Side-chain edits in a minibinder against a SiaC family protein

The target was a SiaC family regulatory phosphoprotein domain-containing protein from Flavobacteriales, and the sequence used may be a single domain of it. The binder was a 70-residue miniprotein with three helices. Nothing was measured experimentally: all structures and effects on binding were computational predictions.

Target sequence: MELNNLQIEEGKNTPKVDWNLANELLVVSGKSFPENTKKFYNPLTDWLEKNQIKGKKTFEFYFYYLSSSSIIAVYQILKRLELAEENGAEIVVIWKFDQGDDDIKRIGLDYEKITSLTINHLCVGNN

Starting design: QEDEEEERREFEEIKELLRFLLRRHREGGPSRRYERLISEMIDILSERFPDPENREEILELFREFDRVSQ

Computed backbone of the complex, before any changes:
């Protein structure tokens, strides 16, 4: 089953969302502070539900800012990924954060503790 | 209907996250960063789910937050 394209360009206060079919990798990266967070993330949640994720898929999150509402939205995305695992998918999450960004690092550790997902924590570079 | 079931699922998921953060805050000692985050999330929950049936559950979260923050 081939997954539909999902591509949202990075905005001033909204992250890039990019599904890479060749690598079976979804990337969400940048600043997440949307005016309407649920509305911004709905296309991603709908994409996950519509496509019934199967097989091995990798989801990479690389934020340098996350609003409180975005933390909620990302958690709900992770809950959909948990459901995909329960239905047989192999989900790998990469939680990427800049060196020294303790807030983003902590959020990823909290997500790992509250979910059943395999979360690989990746510290980026010499900042 | 489906919309009501989805809304209830979303409400329960956000509650689950909040209860986890409240537990972490209690166990980790005073943290203004966690207090602000939890407070903002409770406000978001109240704004997004204004139905009276959710109000008592949200009030319980506020009361728990007050106890932990003392």
């Amino acid at each position: 089953m081939e997954l539909n394209n999902l591509q949202i360009e990075e905005g001033k206060n909204t992250p890039k969302v990019d599904w890479n079919l060749a690598n079976e990798l979804l990337v969400v990266s940048g600043k997440s502070f949307p005016e309407n967070t649920k509305k911004f993330y709905n296309p991603l949640t709908d994409w996950l539900e519509k496509n019934q994720i199967k097989g091995k898929k990798t989801f990479e999150f690389y934020f340098y800012y996350l609003s409180s509402s975005s933390i909620i939205a990302v958690y709900q995305i992770l809950k959909r990924l948990e459901l995909a695992e329960e239905n047989g998918a192999e989900i790998v999450v990469i939680w990427k954060f800049d060196q020294g960004d303790d807030d983003i690092k902590r959020i990823g550790l909290d997500y790992e503790k509250i979910t059943s997902l395999t979360i690989n924590h990746l510290c980026v570079g010499n900042n | 209907q489906e919309d009501e079931e989805e809304e209830r699922r979303e409400f329960e998921e956000i509650k689950e996250l909040l209860r986890f953060l409240l537990r972490r805050h209690r166990e980790g000692g005073p943290s203004r960063r966690y207090e602000r985050l939890i407070s903002e999330m409770i406000d978001i929950l109240s704004e997004r789910f204004p139905d009276p049936e959710n109000r008592e559950e949200i009030l319980e979260l506020f009361r728990e937050f007050d106890r932990v923050s003392q």

The starting design rested its first two helices against the target. On binder helix 1, I14 and L17 met target I72, L17 also touched target Y75, and F20 lay across target D110, K113 and I114. On binder helix 2, L37, M41 and I44 covered a patch formed by target S68, S69, I71 and I72. Salt bridges bordered this packing: binder E10, E13, E16, R24 and R33 paired with target K38, R80, K79, D110 and D103, respectively. Each new design was made from the best one so far, called the baseline, and compared with it.

1. E13A and R33K together were computed to be strongly unfavorable. Binder E13 had rested against target K79 and formed a salt bridge with target R80, whereas alanine only grazed target Y75. On helix 2, lysine kept the salt bridge to target D103 but lost arginine's packing against it. Removing the acid beside a basic patch seemed the likelier cause, although the edits were not separated.

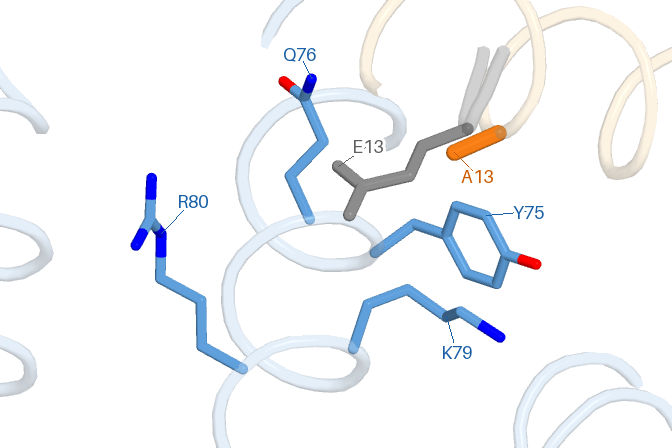
Binder edit E13A near target Y75, Q76, K79 and R80, with the old side chain in gray, the new one in orange and target residues in blue. Only one of the repeated predictions is pictured each time, with dashes for its possible hydrogen bonds; the text follows the consensus of the predictions, so the two can differ.

2. L17F outperformed the starting design in silico and became the baseline. Leucine on helix 1 had touched target I72 and Y75; phenylalanine kept Y75 and reached target I71 and Y111 in place of I72. The larger, flat ring probably filled this hydrophobic, partly aromatic site better. Nearby, binder E10 and I14 gained contact with target Q76, and binder L21 with target D110, while binder E16 lost its polar links to target Y75 and K79.

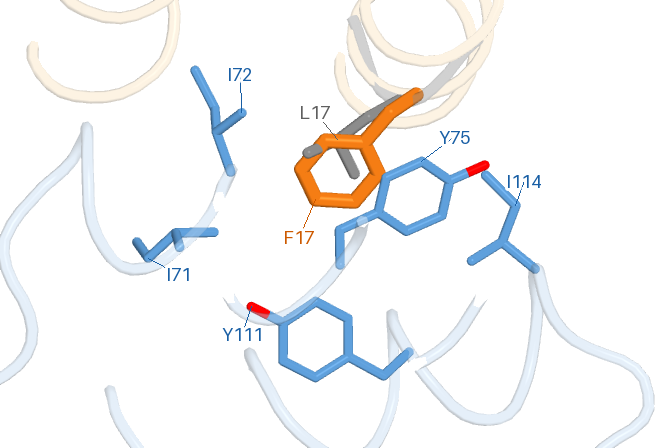
Binder edit L17F among target I71, I72, Y75, Y111 and I114.

3. Combining E16L with F17I gave a large predicted loss. Binder E16 had only brushed target Y75 and I114, while F17 had been seated against target I71, Y75 and Y111. The edited binder could not be placed reliably, so its new contacts were unknown. Trading the ring for a shorter, branched side chain was a plausible cause, but E16L may have contributed.

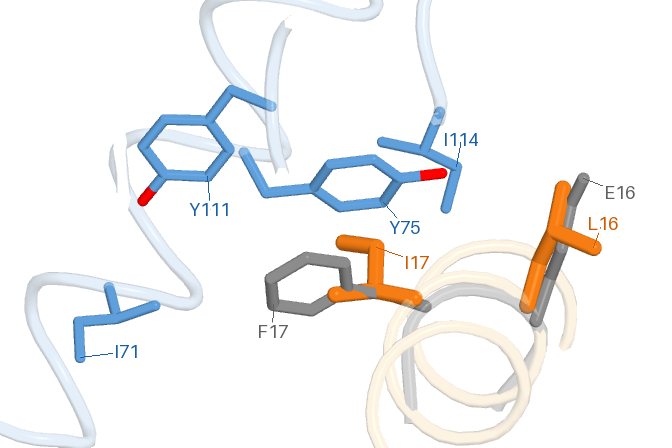
Binder edits F17I and E16L, laid onto the earlier pose beside target I71, Y75, Y111 and I114.

4. The design carrying E13K and I14Y underperformed badly in silico. It had no dependable position on the target, leaving only the old contacts to reason from. Lysine would have put a positive charge beside target K79 and R80, and tyrosine might have crowded the space that binder I14 occupied against target I72 and Q76. Either could have unseated helix 1.

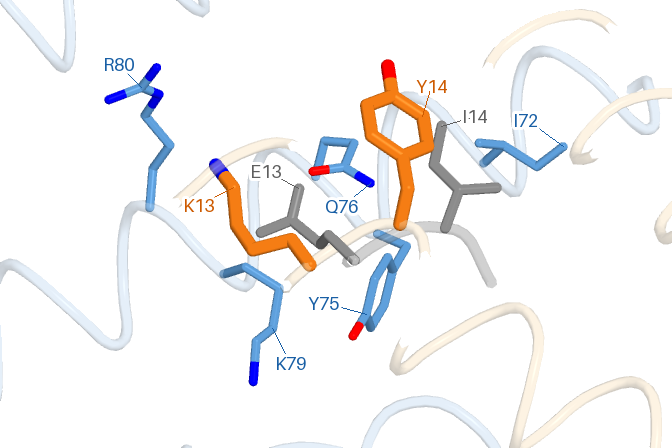
Binder edits E13K and I14Y with target I72, Y75, Q76, K79 and R80.

5. I58T was predicted to be tolerated, with no clear gain, and was not kept. This position on binder helix 3 made no lasting contact with the target as either isoleucine or threonine, which probably explained why a smaller, more polar side chain mattered so little.

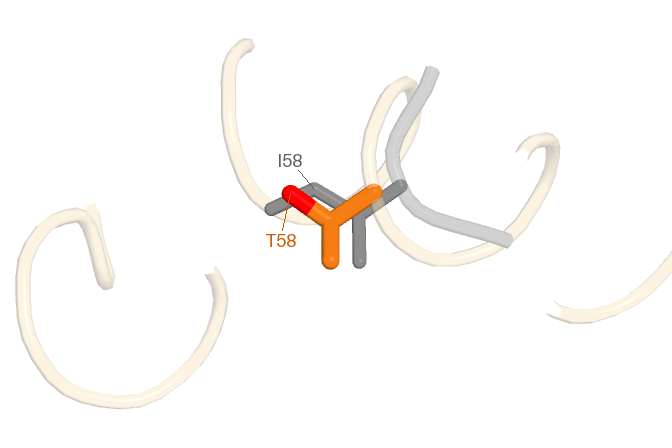
Binder edit I58T, with no target residue close enough to draw.

6. L21Q was computed to be neutral, and the baseline stayed as it was. Leucine on helix 1 had leaned against target D110, and glutamine hydrogen-bonded to the same residue. An amide can donate a hydrogen bond to a carboxylate, so the new interaction may have roughly repaid the lost packing.

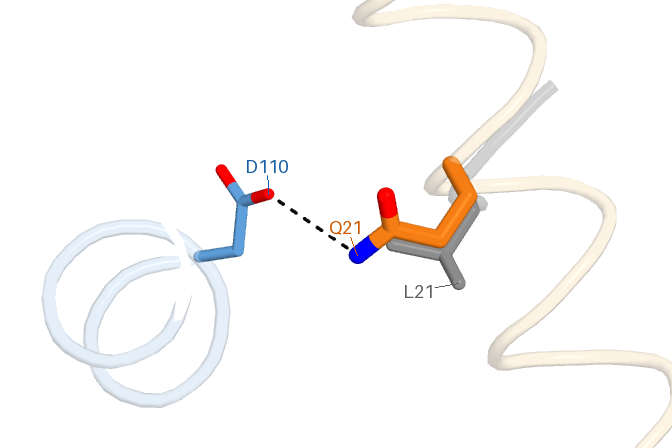
Binder edit L21Q next to target D110.

7. I14T with L21H was expected to hurt binding severely. Threonine still touched target I72 and now hydrogen-bonded to target Q76, while binder E10 lost its own hydrogen bond to Q76. Histidine lay against target D110 much as leucine had. These modest shifts did not readily explain so large an effect, though making both helix 1 positions more polar may have weakened hydrophobic burial.

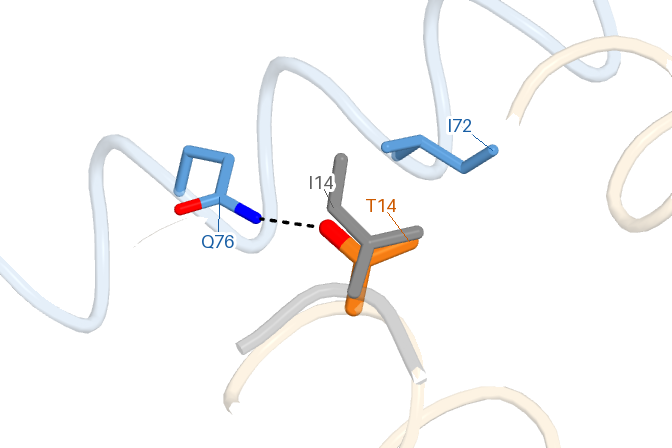
Binder edit I14T beside target I72 and Q76.

8. G29P brought a predicted gain and joined L17F in the baseline. Glycine, in the loop between binder helices 1 and 2, had made no stable contact with the target. Proline nestled against target R106, and its backbone accepted a hydrogen bond from that residue. Because proline restricts backbone motion, it may also have held the loop in a suitable shape.

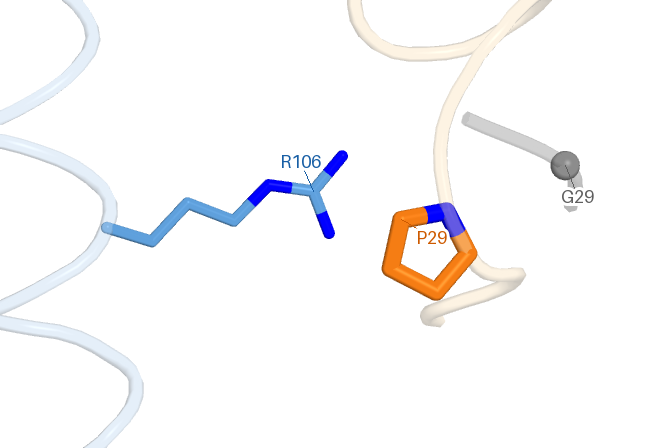
Binder edit G29P beside target R106.

9. H25W plus R67E was computed to be unfavorable. Binder H25 on helix 1 had only skimmed target R106, and tryptophan found no persistent partner. Position 67 on binder helix 3 stayed clear of the target with either charge. The contacts offered no clear explanation.

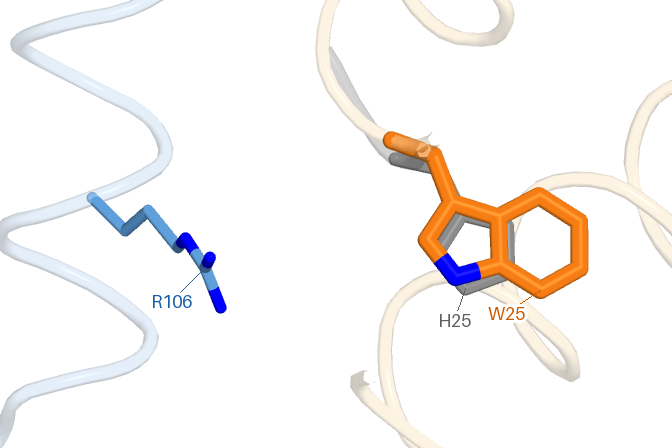
Binder edit H25W near target R106.

10. E47D left predicted binding about the same and was not carried forward. The edit shortened an acidic side chain on helix 2 while preserving its charge. Neither version engaged the target consistently, so there was probably little to gain or lose.

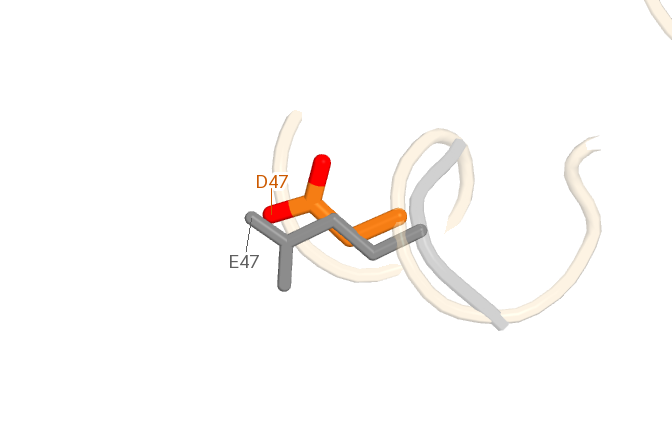
Binder edit E47D, with no target residue within drawing range.

11. F17Y was predicted to be highly damaging. Tyrosine kept the ring's contacts with target I71, Y75 and Y111 and added target I114, and binder E16 regained its links to target Y75 and K79. However, binder E10 lost its hydrogen bond to target Q76, and binder L21 and L37 came away from target D110 and I71, respectively. The added hydroxyl may have been costly to bury in a hydrophobic site, disturbing the neighboring packing despite the new contacts.

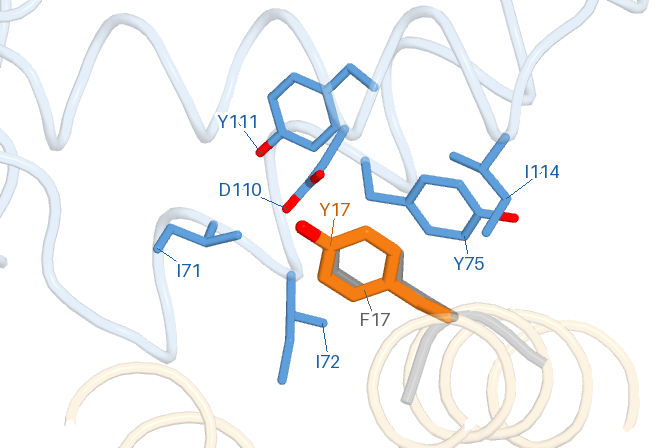
Binder edit F17Y among target I71, I72, Y75, D110, Y111 and I114.

12. Pairing F17L with M41A produced a large predicted loss. Leucine returned to target I72 and Y75, giving up target I71 and Y111. On helix 2, methionine had spanned target S68, I71 and I72, but alanine scarcely reached I72. Both edits removed nonpolar bulk from the same patch, which probably left the center of the interface underfilled.

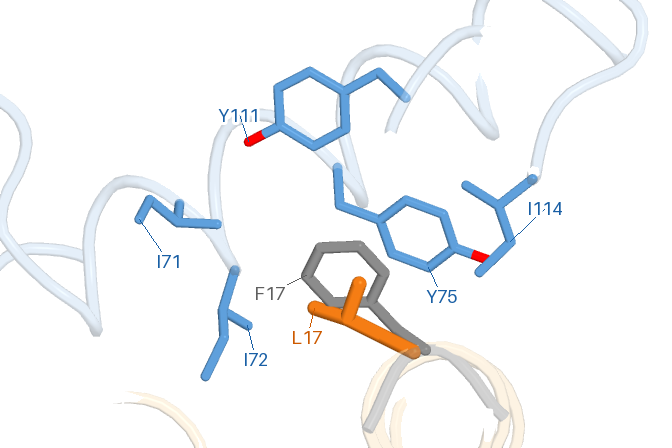
Binder edit F17L with target I71, I72, Y75, Y111 and I114.

13. F20G performed on a par with the baseline in silico and was not adopted. The ring had covered target D110, K113 and I114, whereas glycine made only glancing contact with I114. Neighbors on helix 1 may have compensated: binder L21 and R24 now touched target I114, and binder H25 hydrogen-bonded to target R106. A large side chain at the interface was therefore not necessarily an essential one.

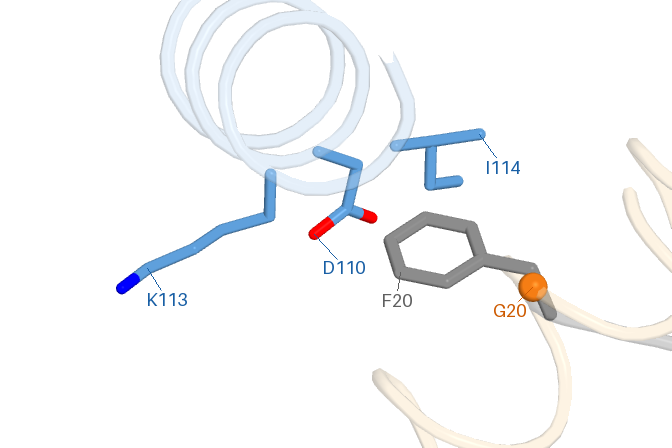
Binder edit F20G opposite target D110, K113 and I114.

14. E10Q together with L37V underperformed in silico. Binder E10 had formed a salt bridge with target K38 and a hydrogen bond with target Q76, and neutral glutamine hardly engaged either. On helix 2, the shorter valine retained target I71 but no longer reached target S68. Lost charge pairing, reduced packing or both could have been responsible.

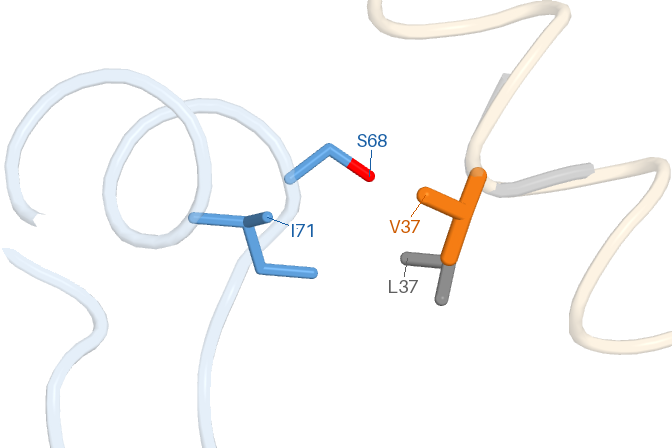
Binder edit L37V beside target S68 and I71.

15. E10A and P29K were computed to be very unfavorable as a pair. Alanine gave up the polar links to target K38 and Q76. Lysine lost proline's packing and backbone hydrogen bond with target R106, whose positive charge it shared. The binder also shifted on the target, and its M41 left target S68. Releasing holds near both ends of helix 1 may have allowed that movement.

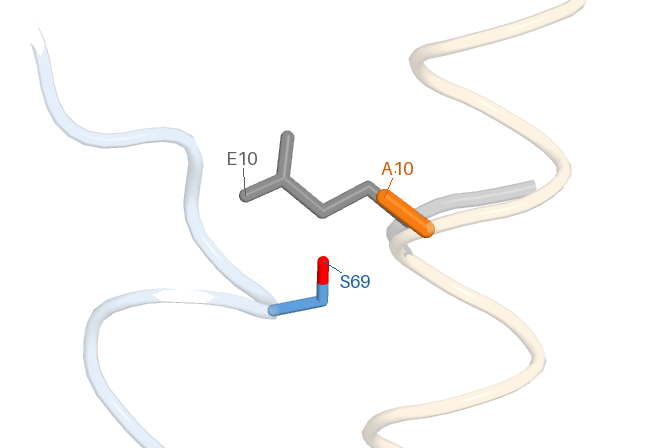
Binder edit E10A near target S69, with the old binder laid onto the new pose.

16. F17L on its own was expected to hurt. Leucine again exchanged target I71 and Y111 for I72 while keeping Y75. Binder E10 and I14 lost hold of target Q76, and the return of binder E16's links to target Y75 and K79 apparently did not compensate. The predicted loss was milder than in design 12, which suggested that M41A had done additional harm there.

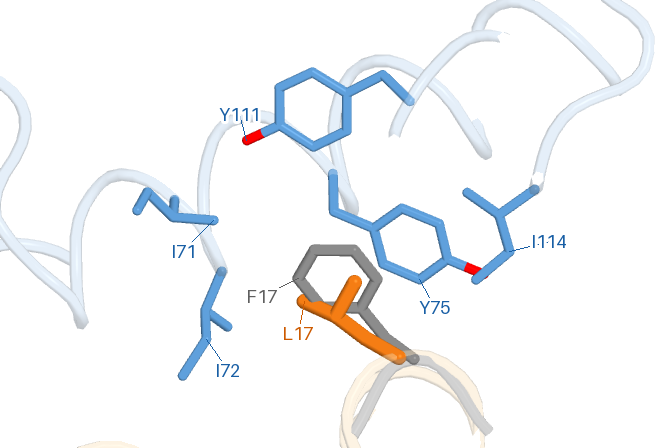
Binder edit F17L amid target I71, I72, Y75, Y111 and I114.

17. F20Y with P29A underperformed the baseline by a wide margin in silico. Tyrosine preserved the packing against target D110, K113 and I114 and added a hydrogen bond to D110. Alanine kept the backbone hydrogen bond to target R106 but lost proline's packing, and binder E10 no longer bonded to target Q76. A looser loop or an awkward hydroxyl could have been the cause; the pair did not distinguish them.

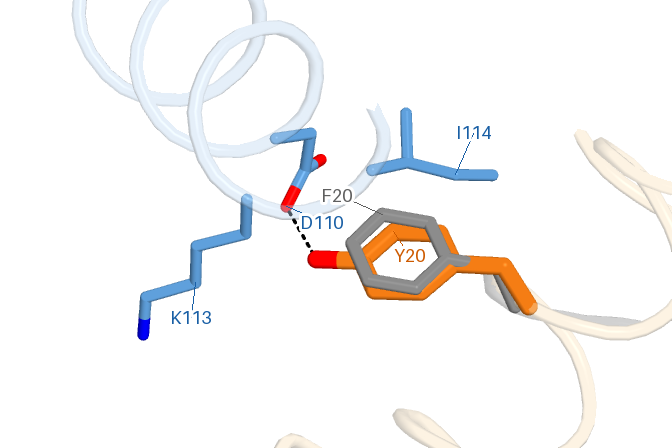
Binder edit F20Y opposite target D110, K113 and I114.

18. G28D and S69A in the binder were predicted to be advantageous, and both entered the baseline. Loop residue G28 had made only fleeting contact with target R106, whereas aspartate formed a salt bridge and a backbone hydrogen bond with it. Binder S31 gained a hydrogen bond to target D103 as binder R33 lost its packing there. Binder position 69 had no regular target contact before or after, so charge pairing at position 28 was the likelier explanation, though it was not tested alone.

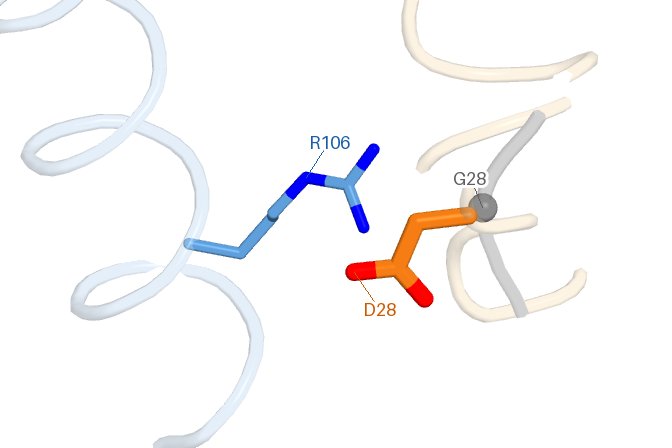
Binder edit G28D beside target R106.

19. F17D led to a large predicted loss. In this baseline, phenylalanine lay against target I71, Y75, Y111 and I114. Aspartate hydrogen-bonded to Y75 and still touched Y75 and I114, but it lost I71 and Y111, and the binder adopted a different pose. A small, charged group that prefers water was probably a poor match for this hydrophobic site.

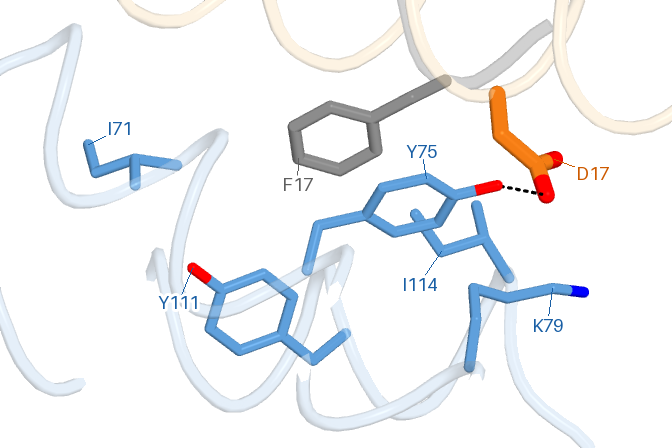
Binder edit F17D with target I71, Y75, K79, Y111 and I114.

The best design overall was design 18, which carried L17F, G28D, G29P and S69A. It far outperformed the starting design in silico, and its interface was predicted with confidence.

Final design: QEDEEEERREFEEIKEFLRFLLRRHREDPPSRRYERLISEMIDILSERFPDPENREEILELFREFDRVAQ

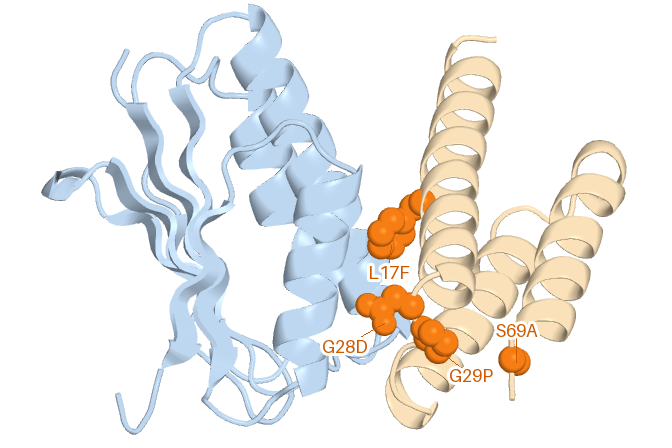
The final complex, with the target in pale blue, the binder in pale orange and side chains that differ from the start as orange spheres.

The predictions favored a well-filled hydrophobic center. The clearest preference was for phenylalanine at binder position 17, against target I71, Y75, Y111 and I114: leucine did less well, and tyrosine and aspartate did far worse. A long nonpolar side chain at binder position 41 also appeared to matter over target I71 and I72. Binder I14 and L37 extended this packing, though they were edited only in pairs, and binder Y34 and I44 made contacts whose value went untested.

Around that center, the predictions favored acids facing the target's basic residues: binder E10 at target K38, E13 at target R80 and D28 at target R106, each supported only by paired edits. Proline at binder position 29 was a predicted gain by itself, although D28 was the loop's main partner for target R106 in the final model. Binder positions 20, 21, 47 and 58 each tolerated the edit tried there alone. The changes to avoid, by these predictions, were adding polarity at position 17, shrinking the central nonpolar side chains, and removing or reversing the negative charges that faced target K38 and R80.